Changing an antibody against a Staphylococcus equorum DUF5776 protein

The target is a DUF5776 domain-containing protein from Staphylococcus equorum, possibly a single domain of it: MTADKAFVTEINLNKIEGYVSHIPKSVEVIKKCKLYETISFNNDPIKTLKPGMTLDIVDLAFTDKLTPRLKTSDGYYLTANEKFVDIIN

The starting antibody Fv, numbered sequentially along each chain, is: VH: EVQLVESGGGLVQPGGSLRLSCAASGFTISDYEIHWVRQAPGKGLEWVAYINAREGHTSYADSVKGRFTISADTSKNTAYLQMNSLRAEDTAVYYCARGDIEGMPEPDYWGQGTLVTVSS VL: DIQMTQSPSSLSASVGDRVTITCRASQSIDLFLAWYQQKPGKAPKLLIYSADDLQSGVPSRFSGSRSGTDFTLTISSLQPEDFATYYCQQNLKYPYTFGQGTKVEIK

Predicted complex (target, then binder):
Amino acid sequence: MTADKAFVTEINLNKIEGYVSHIPKSVEVIKKCKLYETISFNNDPIKTLKPGMTLDIVDLAFTDKLTPRLKTSDGYYLTANEKFVDIIN
Amino acid sequence: EVQLVESGGGLVQPGGSLRLSCAASGFTISDYEIHWVRQAPGKGLEWVAYINAREGHTSYADSVKGRFTISADTSKNTAYLQMNSLRAEDTAVYYCARGDIEGMPEPDYWGQGTLVTVSS
Amino acid sequence: DIQMTQSPSSLSASVGDRVTITCRASQSIDLFLAWYQQKPGKAPKLLIYSADDLQSGVPSRFSGSRSGTDFTLTISSLQPEDFATYYCQQNLKYPYTFGQGTKVEIK
């Protein structure tokens, strides 16, 4: 097993604690966060997401450093951190 | 008890270098952004730079680009600001502050600052 | 860069007064605006984030509002501990930029 496989396996086993671990159909925002055009969150956010907003999800994607991000049906990205979102489906 | 403690300030001649440290406790810096903000004597606040230690992203104010480098050592839970080619106008109290990556970005906890004086 | 124009630069007020401070962004920043309080020799303290949300532990006499690119900090009944300098900051895009500050002084 390569070092890359061992590292990914360790992260997967921990579930990157506090993050959504499966692709949901939709999420509800429970704490203010941001919507982005890119997965990296290094560009300007598009808008603020407020508690109570819902978003349809099509993918659970990962940054180069393996941080999970939710991809919306519109092709935007938001946090997969369970502090900010609840799974609806 | 979230804390940030700056150190490494002092008196330096123009053209000189200093390295500032921002030691964090009560949180893990790789879960946050670390910002440097400075305040010249009697003046307002000026954002200097940020680092996201987990993702490796940085950005700098135009006034310091090419002269200052922000970095982080997650094993020491410490961020750094390497300041080269210092000018008199870099004289300021330098604060480090943390910002949320995945929530709203406003820096919420600040250190007490370290004074950098650039004088002949 | 986004410029933040803050007014007034200073004001005198008495305990119990209603105080209003305004900050204008040079372009749209959505809700990405913060208000900070700073006392002499101290670091800034976050009061308001996301334009109108009160930071935990901040008294309810502080409030923020937005109309387009104009943002307002209001102190409904000024207290002795509120005499300080106040800064707005946009945090939509780097470089983050601050207003020039408003010093609130005892009348």

Every structure and outcome here reflects how a computer model sees the interface, and none is a laboratory measurement.

The first mutant combines light-chain Phe32Lys and Asp53Glu, and its predicted affinity is far lower. In CDR-L1, Phe32 lies against target Lys34, Pro45 and Lys47, whereas lysine keeps only Pro45, and backbone hydrogen bonds to target Lys34 and Thr48 disappear. Glu53 preserves the salt bridge to target Lys32. A positive charge among target lysines is the likelier problem, though the changes are not separated.

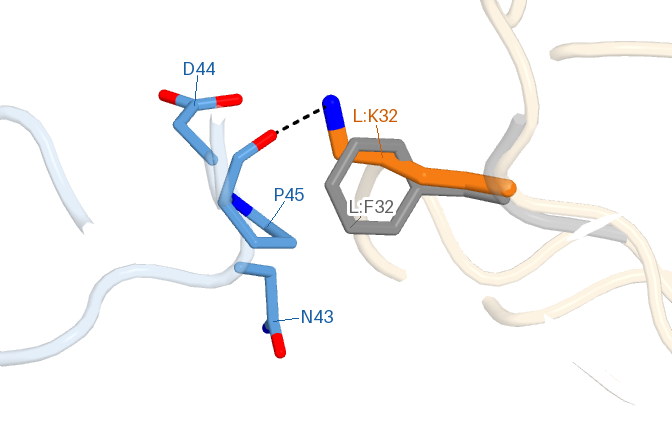
Light-chain Phe32Lys near target Asn43, Asp44 and Pro45, with the old binder laid onto the new pose, the old side chain gray, the new one orange and target residues blue. Throughout, dashed lines are the polar contacts of just the one model drawn; the text goes by what most predictions agree on, which may be fewer bonds.

Heavy-chain Gly103Pro with light-chain Asp30Arg is computed to be strongly unfavorable. In the parent, the backbone of Gly103 in CDR-H3 hydrogen-bonds to target Lys34, and Asp30 bonds to both the side chain and backbone of target Thr48. The mutant cannot be placed reliably. Proline restricts the backbone and arginine reverses a charge, so either could be responsible.

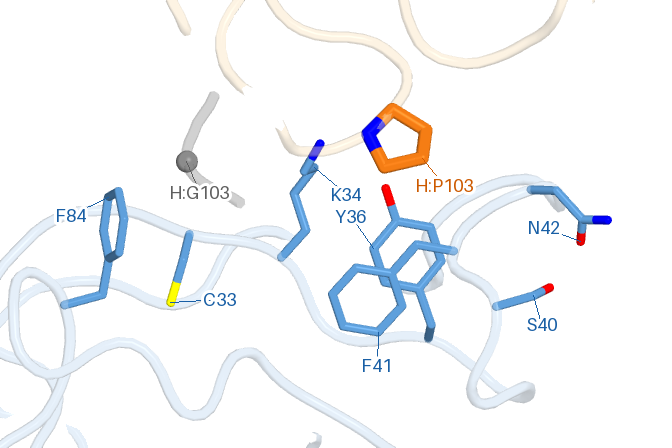
Heavy-chain Gly103Pro, laid onto the parent's pose, near target Cys33, Lys34 and Phe84.

Pairing heavy-chain His57Leu with Glu102Asn leaves predicted affinity about level, so the parent stays. Leu57 keeps histidine's contact with target Asn42 but loses Ser40. Asn102 gives up glutamate's salt bridge to target Arg69 and hydrogen bond to Tyr19, retains Thr79 and Phe84, and adds contact with Asn81. Gains and losses may cancel.

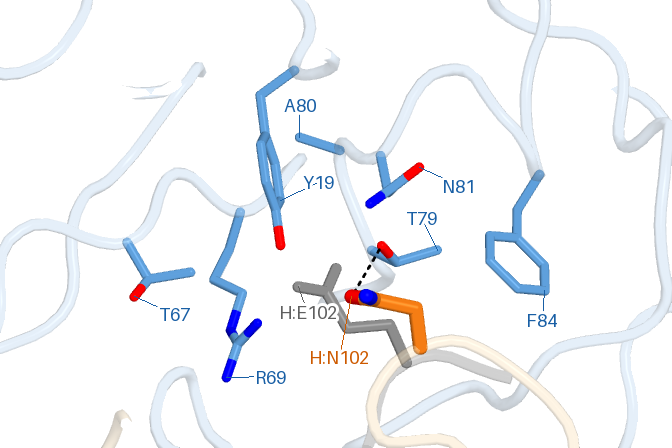
Heavy-chain Glu102Asn among target Tyr19, Arg69, Thr79, Asn81 and Phe84.

Heavy-chain Arg54Tyr, in CDR-H2, is superior by the score and becomes the parent. Arginine only grazes target Tyr19, Lys65 and Thr67. Tyrosine rests against target Lys15 and Lys65 and hydrogen-bonds to Asn12 and the Lys65 backbone. A neutral ring probably suits these lysines better than another positive charge, since it can lie along their hydrocarbon stems.

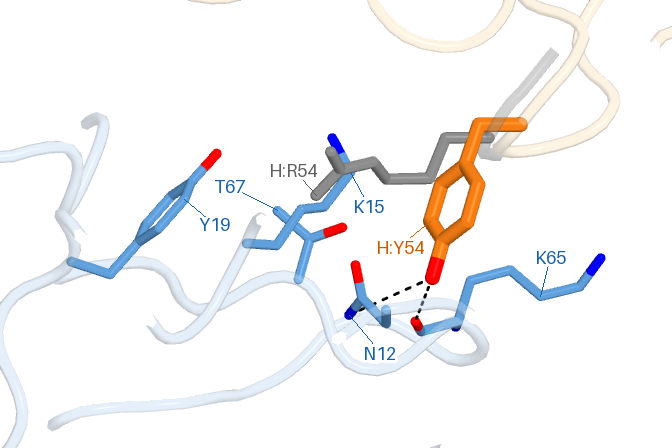
Heavy-chain Arg54Tyr with target Asn12, Lys15 and Lys65.

With heavy-chain Asp100Ile and light-chain Lys93Gln, predicted affinity is lower. Position 100 is marginal as either residue, but Gln93 loses lysine's contact with target Asp44 and merely brushes Asn43. New hydrogen bonds form to target Asn42 and Asn43, while heavy-chain Ile101 and Gly103 lose their backbone bonds to target Lys34. That loss may matter more, though neither change can be singled out.

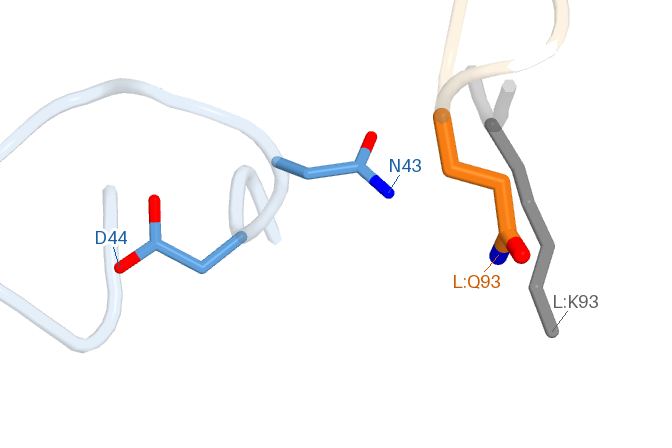
Light-chain Lys93Gln beside target Asn43 and Asp44.

Heavy-chain Gly103Asp plus light-chain Tyr94His is far inferior by the score. Position 94 remains at the fringe of target Asp44. Asp103 gains salt bridges to target Lys31 and Lys83 and touches Phe84, but the backbone bonds to Lys34 go, as do heavy-chain Glu55's bonds to target Thr63 and Thr67. The new charge pairs seem to come at the price of a disturbed fit.

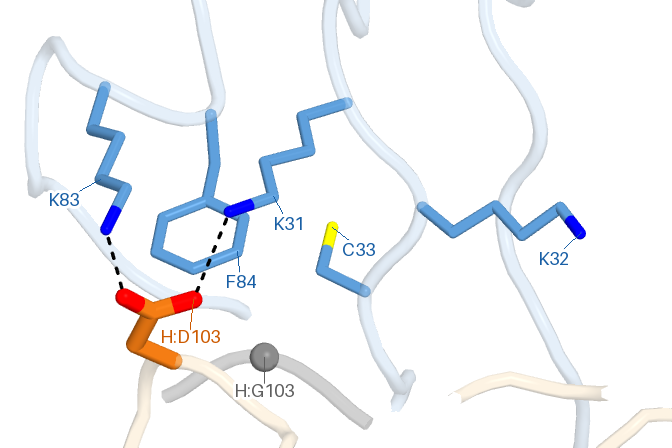
Heavy-chain Gly103Asp near target Lys31, Lys83 and Phe84.

Shortening heavy-chain position 102 with Glu102Asp raises predicted affinity, and this change is carried forward. Aspartate keeps the salt bridge to target Arg69, the hydrogen bond to Thr79 and the contact with Phe84, while exchanging a hydrogen bond to Tyr19 for one to Asn81. It appears to combine the short reach of the earlier asparagine with the charge that asparagine lacks.

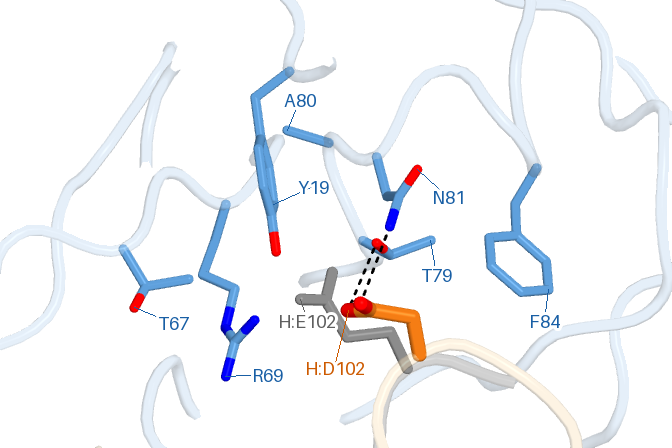
Heavy-chain Glu102Asp with target Tyr19, Arg69, Thr79, Asn81 and Phe84.

Heavy-chain Glu55Arg is computed to be highly unfavorable. The parent's glutamate, in CDR-H2, hydrogen-bonds to target Thr63 and Thr67, and with arginine the model finds no dependable arrangement of the complex. Arginine cannot accept hydrogen bonds as a carboxylate does, and it would bring positive charge close to target Lys65, which plausibly explains the result.

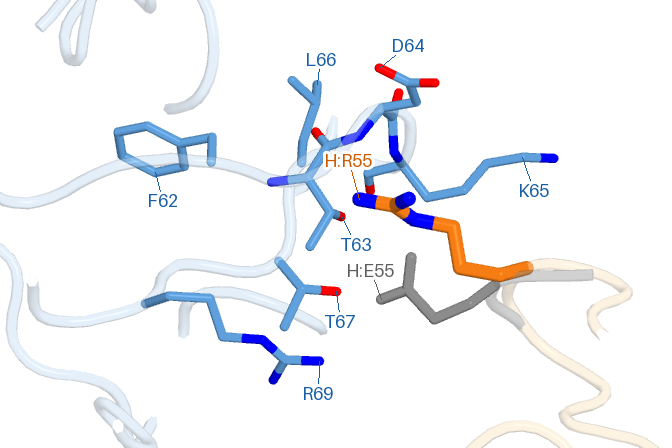
Heavy-chain Glu55Arg, laid onto the parent's pose, near target Thr63, Lys65 and Thr67.

Heavy-chain Asp31Glu makes no real difference to predicted affinity and is not kept. This CDR-H1 aspartate only skims target Lys15, and the longer glutamate makes no lasting contact, so little seems to be at stake.

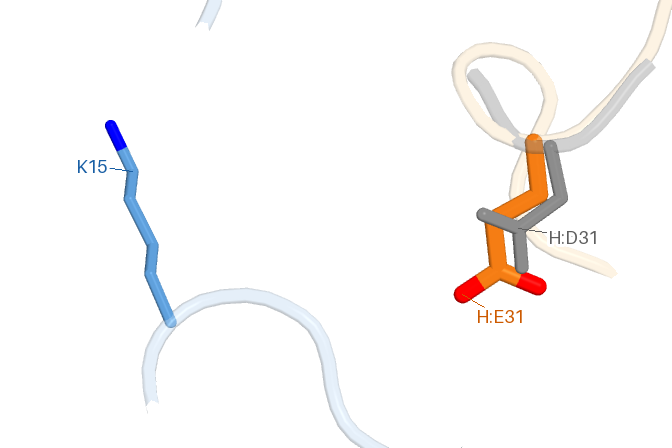
Heavy-chain Asp31Glu near target Lys15.

Heavy-chain Ile101Leu together with light-chain Asp53Glu is inferior by the score. Glu53 still pairs with target Lys32. Leu101 loses isoleucine's backbone bond to target Lys34 and sits only loosely by Lys34, Tyr36 and Phe41. Light-chain Lys93 also lets go of target Asp44, although a few contacts form elsewhere. Isoleucine's branching near the backbone may help shape CDR-H3, but Glu53 could share the blame.

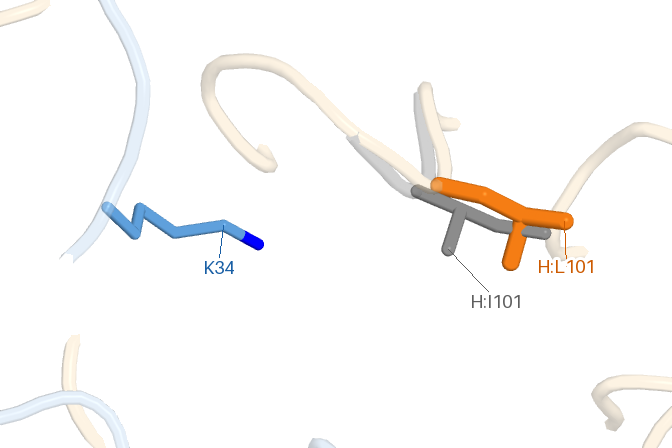
Heavy-chain Ile101Leu beside target Lys34.

Predicted affinity is higher for heavy-chain Pro107Phe with light-chain Tyr94Arg, and both changes enter the parent. Tyr94 in CDR-L3 hardly reaches target Asp44, whereas Arg94 hydrogen-bonds to the backbone of target Asn42 and uses its own backbone to bond to Asp44. Heavy-chain Tyr50 also gains a bond to Asn42, though light-chain Lys93 loses its salt bridge to Asp44. Arginine's long, hydrogen-donating side chain seems suited to this target loop. Position 107 makes no stable contact either way, but an indirect contribution cannot be excluded.

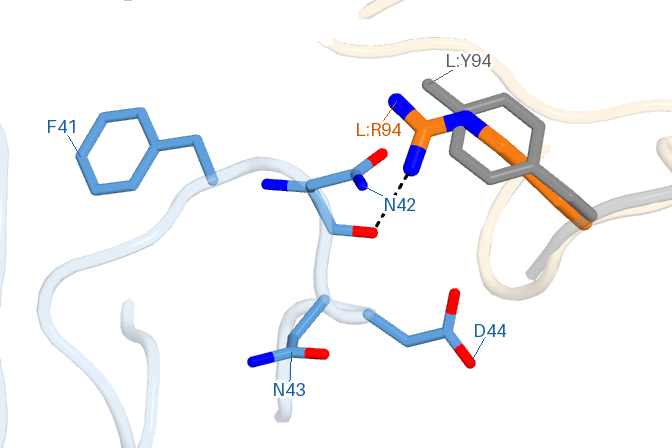
Light-chain Tyr94Arg along target Phe41, Asn42, Asn43 and Asp44.

Heavy-chain Ala53Pro with light-chain Gln55Glu is computed to be roughly neutral, and the parent stands. Neither position engages the target before or after. Light-chain Phe32 loses a contact with target Thr48 and Arg94 its bond to target Asp44, with no evident cost.

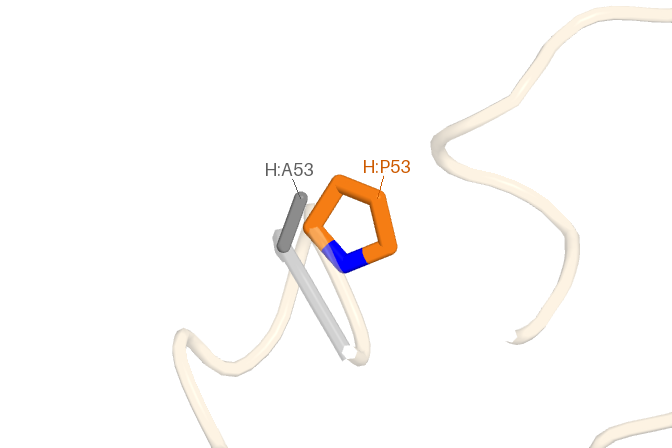
Heavy-chain Ala53Pro, with no target residue close enough to draw.

For heavy-chain Asp100Ala and Gly103Phe, predicted affinity is much lower. Ala100 drops aspartate's faint contacts. Phe103 meets target Phe84 but lacks glycine's backbone bond to Lys34, and heavy-chain Glu55 leaves target Thr63 and Thr67 for Asn42. The resemblance to the Asp103 mutant suggests that a side chain here pushes the antibody out of position, although Gly103 is never changed alone.

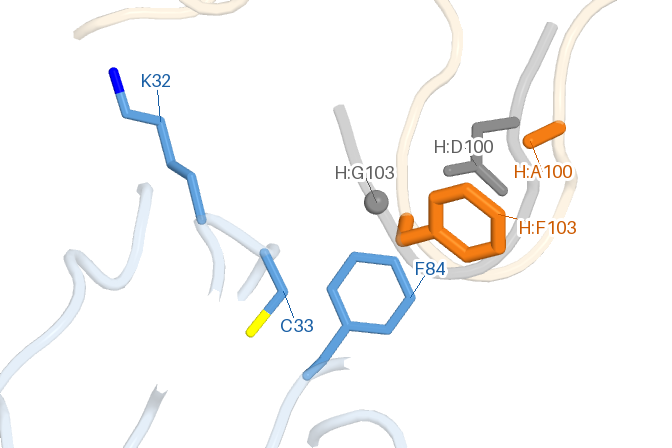
Heavy-chain Gly103Phe and Asp100Ala with target Lys32, Cys33 and Phe84.

The reversion heavy-chain Asp102Glu, joined by light-chain Phe32Leu, is computed to be very unfavorable. Glu102 regains target Tyr19 but loses Asn81 and Phe84. Leu32 only brushes target Lys34, Pro45 and Thr48, where phenylalanine fits closely and also reaches Lys47. Glutamate is already the poorer choice by the earlier comparison, and losing the flat ring probably adds to the cost.

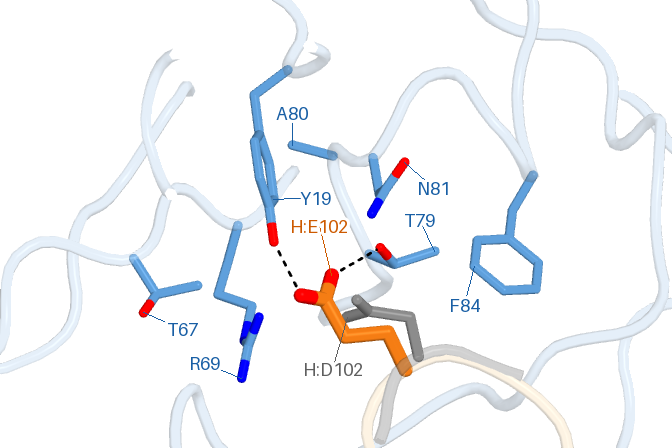
Heavy-chain Asp102Glu among target Tyr19, Arg69, Thr79, Asn81 and Phe84.

On its own, light-chain Gln55Glu is about even with the parent by the score and is set aside. Neither side chain holds a target contact from this CDR-L2 position. The result also suggests that heavy-chain Ala53Pro, its earlier partner, does little.

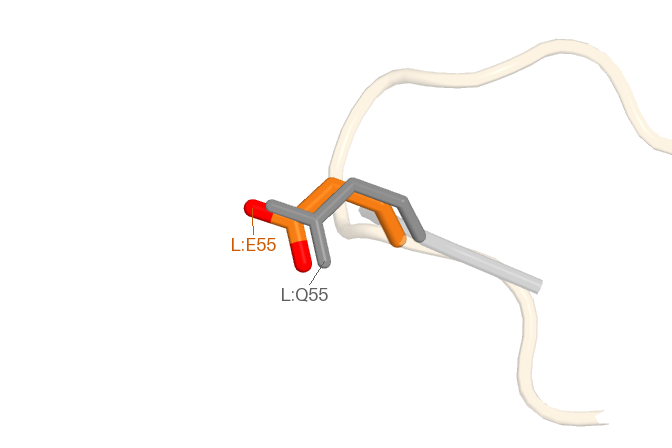
Light-chain Gln55Glu, with no target residue within drawing range.

Light-chain Phe32Tyr and Lys93Leu together give a far lower predicted affinity. Tyr32 keeps target Lys34, Pro45 and Thr48 and adds a hydrogen bond to Thr48, but loses Lys47. Leu93 still touches target Asp44, now without a complementary charge. Elsewhere, bonds to target Asn42 from heavy-chain Tyr50 and light-chain Arg94 vanish, as does heavy-chain Ile101's bond to target Lys34. The modest local differences do not fully explain so large a drop.

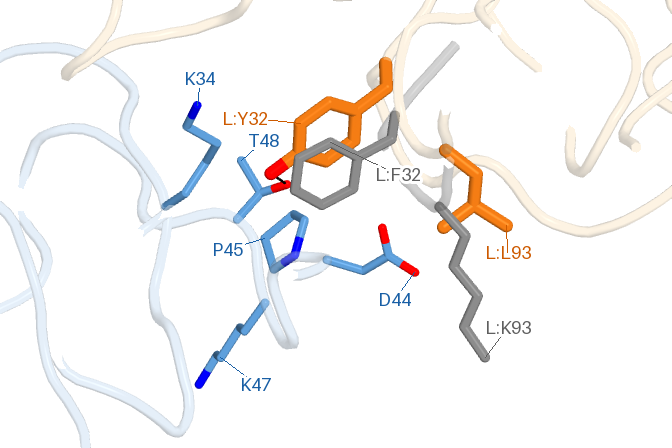
Light-chain Phe32Tyr and Lys93Leu with target Lys34, Asp44, Pro45, Lys47 and Thr48.

The best design carries heavy-chain Arg54Tyr, Glu102Asp and Pro107Phe and light-chain Tyr94Arg. Its interface is modelled with confidence, and its predicted affinity is far higher than that of the starting antibody: VH: EVQLVESGGGLVQPGGSLRLSCAASGFTISDYEIHWVRQAPGKGLEWVAYINAYEGHTSYADSVKGRFTISADTSKNTAYLQMNSLRAEDTAVYYCARGDIDGMPEFDYWGQGTLVTVSS VL: DIQMTQSPSSLSASVGDRVTITCRASQSIDLFLAWYQQKPGKAPKLLIYSADDLQSGVPSRFSGSRSGTDFTLTISSLQPEDFATYYCQQNLKRPYTFGQGTKVEIK

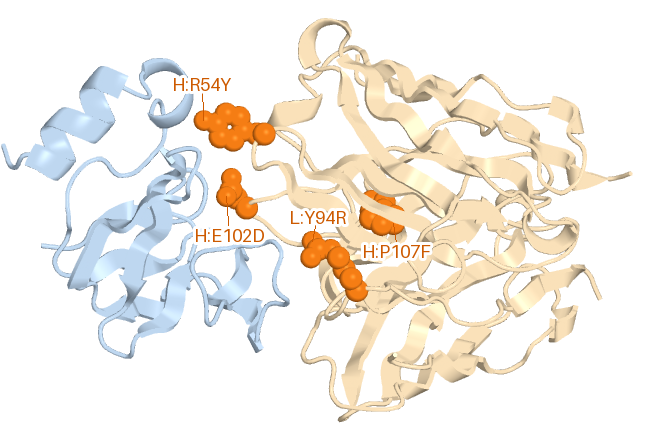
The final complex, with the target pale blue, the binder pale orange and side chains that differ from the start as orange spheres.

Against this target, the predictions most clearly favor a neutral aromatic at heavy-chain 54 beside target Lys15 and Lys65, a carboxylate at heavy-chain 55 for target Thr63 and Thr67, and a short acid at heavy-chain 102 for target Arg69, Thr79 and Asn81. Paired changes also support keeping heavy-chain Ile101 and Gly103, whose backbones hold target Lys34. Heavy-chain Met104 covers target Lys32, Cys33 and Thr48, but is untested.

On the light chain, where the evidence at the interface comes from paired changes, the predictions favor phenylalanine at 32 against target Lys34, Pro45, Lys47 and Thr48, and lysine at 93 and arginine at 94 along the target's Asn42 to Asp44 loop. Light-chain Asp30 bonds to target Thr48, while light-chain Asp52 and Asp53 pair with target Lys32. The predictions argue against positive charge at heavy-chain 54 and 55 or light-chain 30 and 32, against a side chain at heavy-chain 103, and against new contacts that come at the expense of the backbone bonds to target Lys34.